# Side-chain swaps in a minibinder for a Roadblock/LAMTOR2 domain-containing protein

Target sequence: MLSIPTRKRTAPTQLLQLAKAEAHNILMNTRGVDFVMICSSDGFELGTVSHKNHHNTTKLAAVSSSILAMVTAFLKEIQLTGCNNITLDADNGKAILTAIPAVHYPMVMVTLSNKEVLLGQLLYSLKKASQTIAEADGE

Starting minibinder: DDDDDDDEIIDALIIVASAFQALLTGGDIDIEKDDDYLIMELRHRGYTINIYRESDDGNIYLRVERDDDDNQ

All structures and binding effects described here are computed predictions, and none has been measured.

## Step 1: Ile60Val

Ile60Val leaves predicted affinity about level, so the starting design remains the reference. In the binder's third strand, Ile60 packs against target Leu75, Cys83 and Ile86. The smaller valine loses Ile86 but keeps the other two, along with the backbone hydrogen bonds to target Asn85 and Thr87.

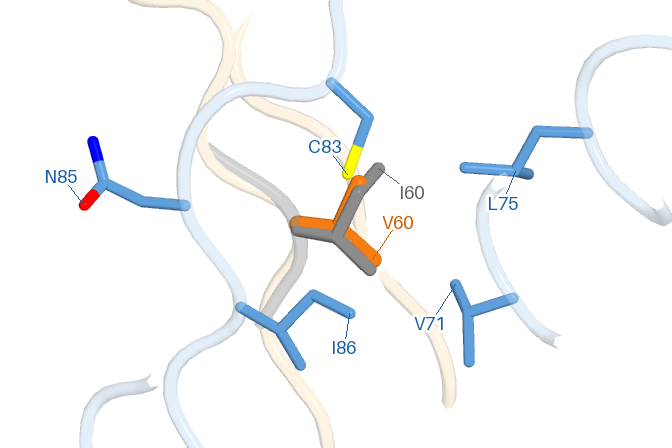
Ile60Val near target Leu75, Cys83 and Ile86, with the old side chain gray, the new one orange and target residues blue. Here and below, any dashes link polar atoms that lie close in one sampled model; a bond that most other predictions lack is treated as absent in the text.

## Step 2: Tyr61Leu

Tyr61Leu scores about even with the reference and is not kept. Leucine still rests on target Thr87 but gives up the tyrosine's packing and hydrogen bond with Asp89, while binder Asn59 picks up target Leu123. The tyrosine's hydrogen bond therefore looks dispensable.

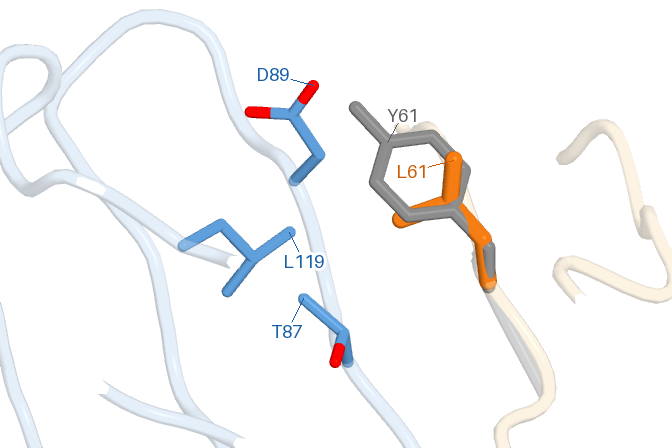
Tyr61Leu with target Thr87, Asp89 and Leu119.

## Step 3: Asp2Asn, Phe20Tyr and Asp57His

With Asp2Asn, Phe20Tyr and Asp57His together, predicted affinity falls sharply, and the binder cannot be placed reliably. Both aspartates had little or no target contact, whereas Phe20, in the binder's helix, lay against target Met70, Val71 and Phe74. A hydroxyl may be unwelcome on that greasy patch, though the swaps are not tested separately.

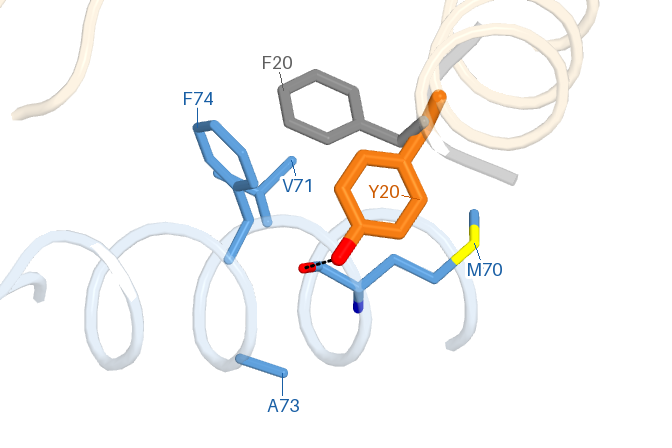
Phe20Tyr with target Met70, Val71 and Phe74.

## Step 4: Ile60Glu

Ile60Glu is predicted to weaken binding, and the modelled arrangement becomes uncertain. Glutamate brings a charge to the spot where isoleucine met target Leu75, Cys83 and Ile86. Since valine is tolerated, the likely problem is the cost of burying a carboxylate among nonpolar groups.

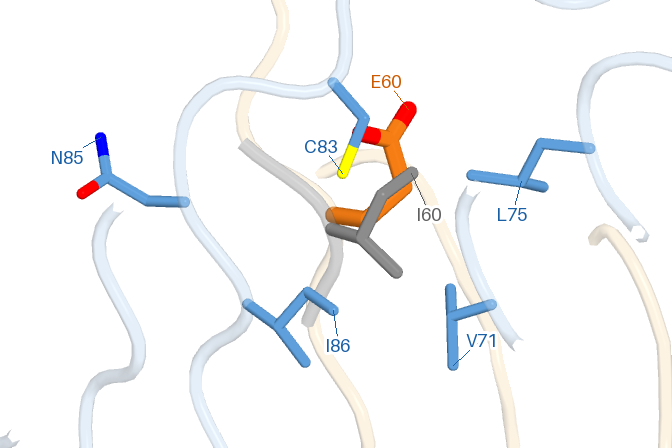
Ile60Glu with target Leu75, Cys83 and Ile86.

## Step 5: Ile39Val, Arg53Gln and Leu62Tyr

Combining Ile39Val, Arg53Gln and Leu62Tyr scores below the reference and yields no dependable complex. In the binder's sheet, Ile39 only grazed the target, Arg53 hydrogen-bonded to the backbone of target Thr81, and Leu62 packed against target Ile86. Glutamine may be too short or tyrosine too bulky, but their effects cannot be separated.

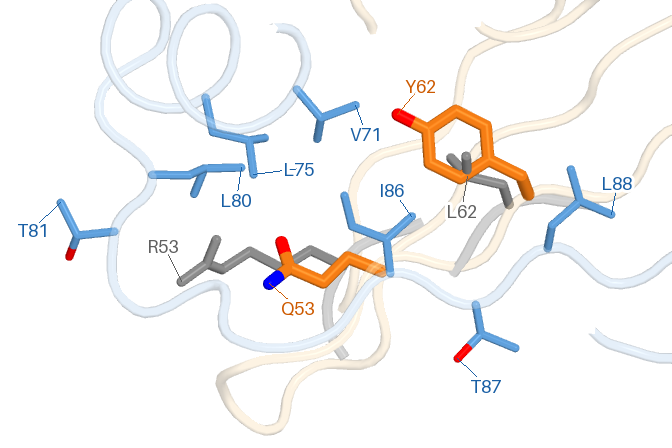
Leu62Tyr and Arg53Gln with target Thr81, Ile86 and Leu88.

## Step 6: Leu13Phe, Phe20Tyr and Ile60Pro

Predicted affinity decreases with Leu13Phe, Phe20Tyr and Ile60Pro, and the binder's position is left in doubt. All three alter hydrophobic contact residues, including Leu13, which faced target Val63, Ile67, Leu88 and Ala95. Proline also lacks the backbone NH used in strand pairing, making it one plausible cause.

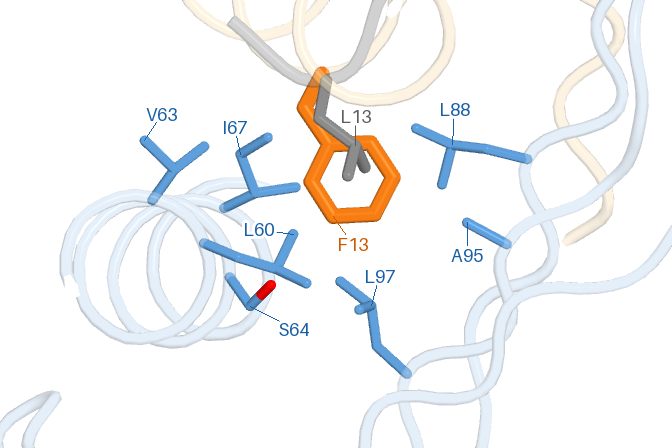
Leu13Phe with target Val63, Ile67, Leu88 and Ala95.

## Step 7: Leu13Phe

On its own, Leu13Phe also scores below the reference. The ring keeps leucine's partners and adds target Leu60, Ser64 and Leu97. Farther along the binder's helix, however, Ala17 loses target Ile67 and Phe20 loses Met70. The rigid ring may fill its pocket at the expense of how the helix sits.

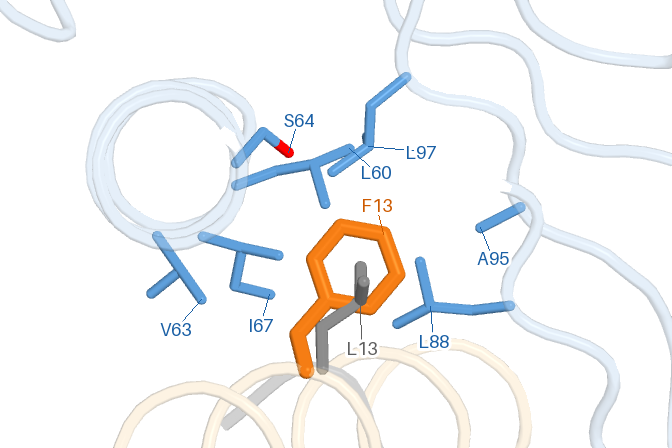
Leu13Phe with target Leu60, Ser64, Ile67 and Leu97.

## Step 8: Asp6His, Ile9Asn, Ile14Leu and Arg63Gly

Asp6His, Ile9Asn, Ile14Leu and Arg63Gly are together predicted to weaken binding greatly, with no trustworthy placement. Asp6 had hydrogen-bonded to target His54, and the two helix isoleucines made only glancing contacts. Glycine removes Arg63's salt bridges to target Asp89 and Asp91 and may loosen the third strand, though any of the four could contribute.

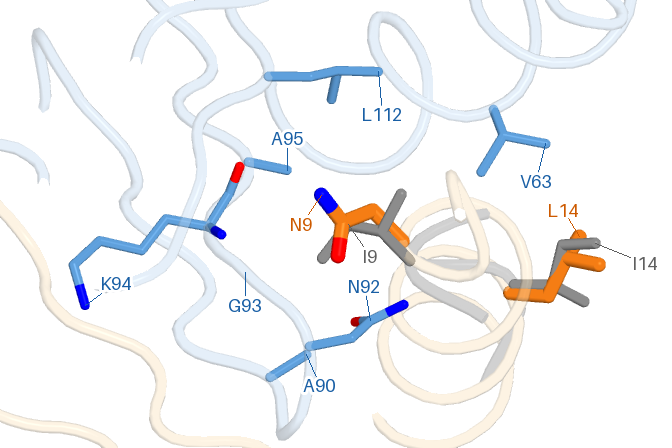
Ile9Asn and Ile14Leu with target Val63, Gly93 and Ala95.

## Step 9: Leu13Met

Predicted affinity rises with Leu13Met, which becomes the reference. Like phenylalanine, methionine adds target Leu60 and Ser64 to leucine's contacts, but binder Ala17 and Phe20 now keep their partners. Its flexible, unbranched chain probably fills the pocket without disturbing the helix. Elsewhere, binder Ile60 gains target Val71, and binder Asp6 largely lets go of target His54.

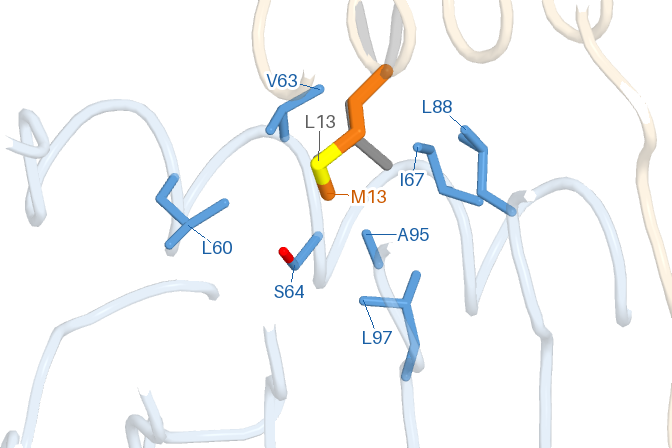
Leu13Met with target Leu60, Val63, Ser64 and Ile67.

## Step 10: Gly58Asp, Ile60Val and Leu62Ile

With Gly58Asp, Ile60Val and Leu62Ile, predicted affinity increases, and all three join the reference. Loop residue 58 shifts its backbone hydrogen bond from target Asn84 to Asn85. Val60 trades target Leu75 for Cys83, and Ile62 touches Leu88 as well as Ile86. Binder Asn59 gains hydrogen bonds to target Asn85 and Thr87, while binder Val64 reaches Ala90. The paired strands may fit more snugly, but no single swap can be credited.

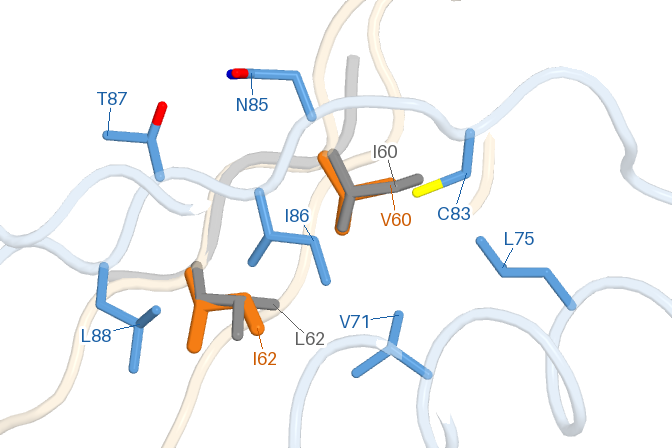
Ile60Val and Leu62Ile with target Val71, Cys83, Ile86 and Leu88.

## Step 11: Asp7Asn, Ala17Glu, Val60Leu and Ile62Ser

Asp7Asn, Ala17Glu, Val60Leu and Ile62Ser leave predicted affinity essentially unchanged, and the reference stands. Asn7 has no lasting target contact, while Glu17 spreads across target Val63, Ile67 and Met70 and hydrogen-bonds to Ser66. Binder Leu60 exchanges target Val71 and Cys83 for Leu75, and Ser62 keeps only the backbone bonds. Gains along the helix may offset lost strand packing.

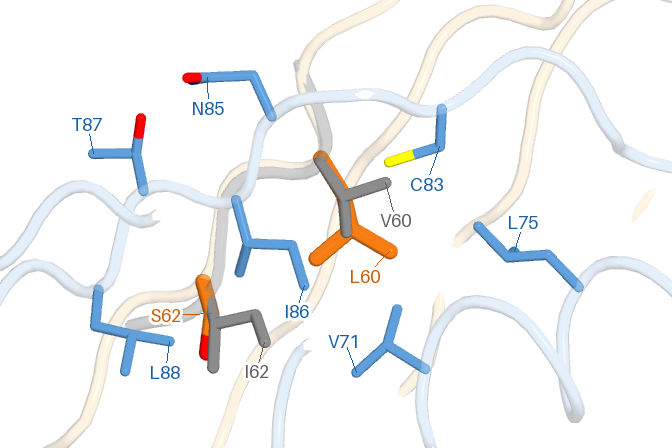
Val60Leu and Ile62Ser with target Leu75, Ile86 and Leu88.

## Step 12: Asn50Ser

Asn50Ser scores below the reference. Neither residue at this second-strand position steadily touches the target, and binder Arg63 even gains a salt bridge to target Asp91. The contacts do not explain the drop.

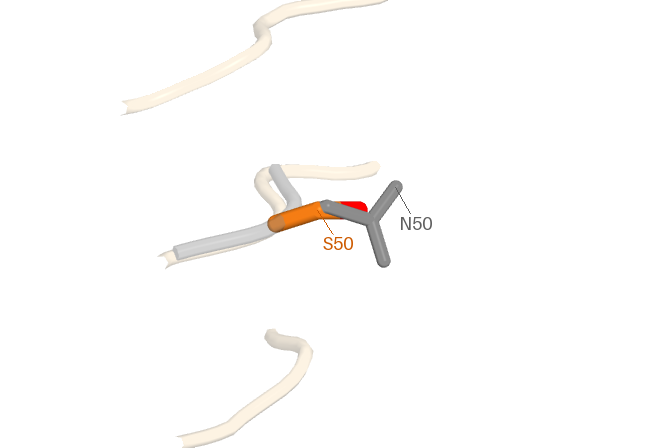
Asn50Ser, with no target residue near enough to draw.

## Step 13: Ile9Leu, Val16His and Leu24Phe

Predicted affinity falls steeply with Ile9Leu, Val16His and Leu24Phe, and no convincing complex emerges. Along the binder's helix, Ile9 had met target Lys94 and Ala95, Val16 had met Ile67 and Leu88, and Leu24 had met Met70 and Phe74. A larger, polar histidine in valine's hydrophobic niche is a reasonable suspect, although it is not tested alone.

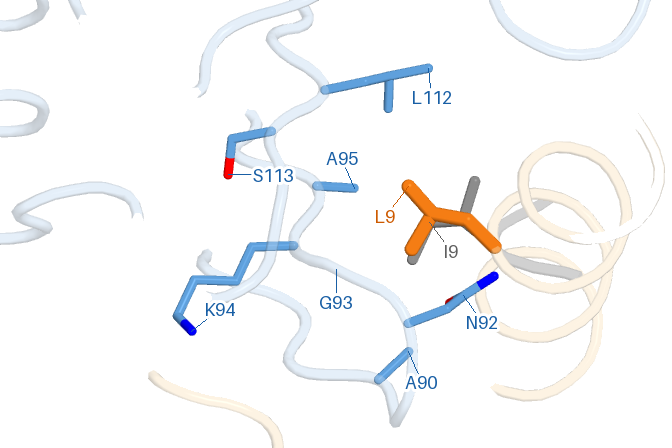
Ile9Leu with target Gly93, Lys94 and Ala95.

## Step 14: Asp6Tyr

Asp6Tyr scores on a par with the reference and is set aside. Near the start of the helix, aspartate only brushed target His54, whereas tyrosine packs against Phe35, His54 and Leu112. Binder Lys33 also gains target Ile78, but binder Phe20 loses Met70. The added contacts bring no net predicted benefit.

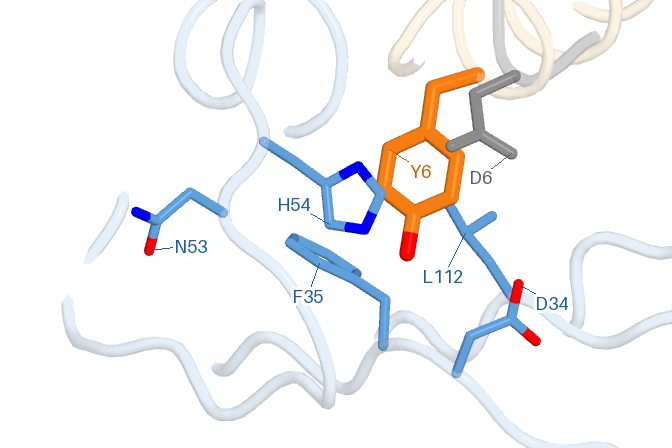
Asp6Tyr with target Phe35, His54 and Leu112.

## Step 15: Ile62Gln

Ile62Gln is predicted to weaken binding substantially. Glutamine keeps the backbone bonds to target Thr87 and Asp89 but loses the packing against Ile86 and Leu88. Binder Asn59 also loses its hydrogen bond to target Asn85, and binder Val64 leaves Ala90. A long polar side chain probably suits this hydrophobic site poorly. Serine may have been tolerated in step 11 because it is small or because its companion swaps compensated.

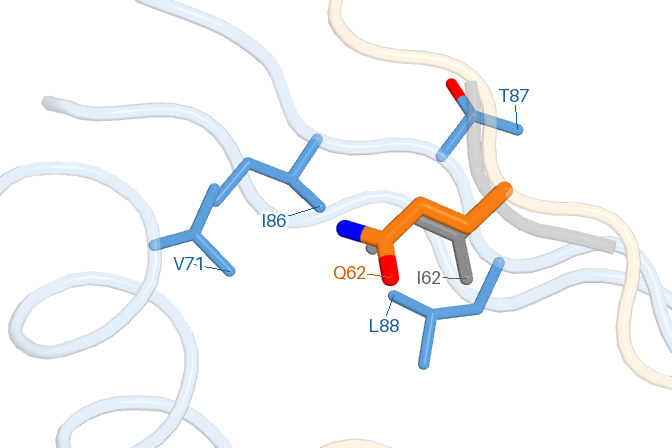
Ile62Gln with target Val71, Ile86 and Leu88.

## Step 16: Asp6Tyr, Ile10Leu, Met40Ile and Arg53Tyr

Together, Asp6Tyr, Ile10Leu, Met40Ile and Arg53Tyr score above the reference and are kept. Tyr6 packs against target His54 and Leu112, Leu10 retains target Lys59 and Leu60, and Ile40 retains Phe74. Tyr53 preserves the hydrogen bond to the backbone of target Thr81 while moving its packing from Leu75 to Leu80. Binder Asp2 also forms a salt bridge with target Lys52. Asp6Tyr was neutral alone, so the gain probably needs at least one of the other swaps.

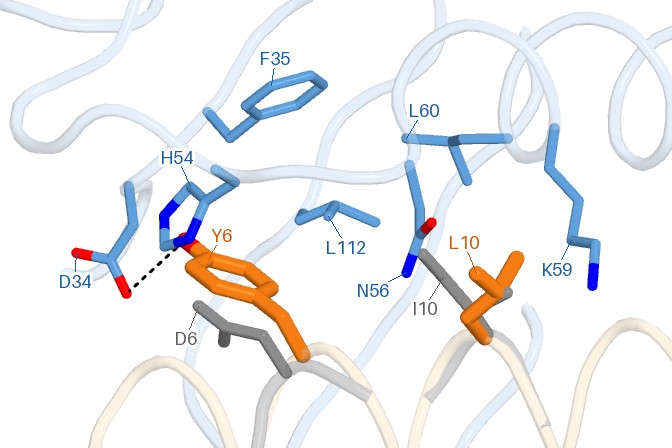
Asp6Tyr and Ile10Leu with target His54, Lys59, Leu60 and Leu112.

## The resulting design

The best design overall carries Asp6Tyr, Ile10Leu, Leu13Met, Met40Ile, Arg53Tyr, Gly58Asp, Ile60Val and Leu62Ile. Its predicted affinity is far above that of the starting design, and its interface is modelled with confidence.

Final minibinder: DDDDDYDEILDAMIIVASAFQALLTGGDIDIEKDDDYLIIELRHRGYTINIYYESDDDNVYIRVERDDDDNQ

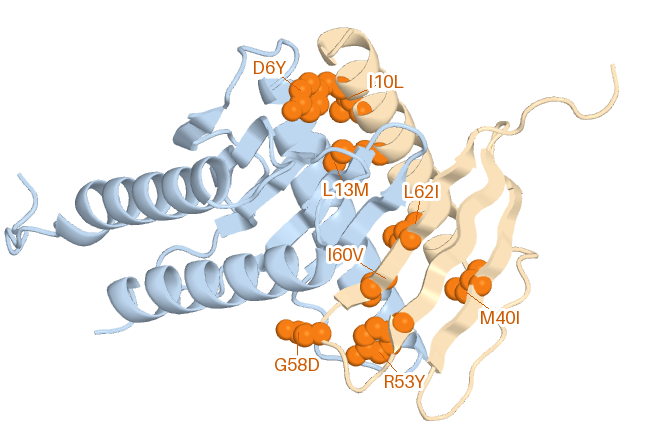
The final complex, with the target pale blue, the binder pale orange and the changed side chains as orange spheres.

## What this target wants

The predictions favor a helix with a hydrophobic face, next to a strand that pairs with the target's backbone from Asn85 to Asp89. On the binder's helix, position 13 does best with flexible methionine, ahead of leucine and then phenylalanine. Binder Val16, Phe20 and Leu24 cover target Ile67, Leu88, Met70 and Phe74. Variants at these three positions score lower, though only in combinations.

On the binder's strand, the predictions favor an aliphatic residue at 60, isoleucine or leucine at 62, and an intact backbone for pairing. Position 61 accepts leucine or tyrosine, and Arg63 complements target Asp89 and Asp91. At the edges, binder Tyr6, Tyr53 and Asp58 are favored only as parts of groups.

The clearest swaps to avoid are those predicted to weaken binding on their own: phenylalanine at 13, serine at 50, glutamate at 60 and glutamine at 62.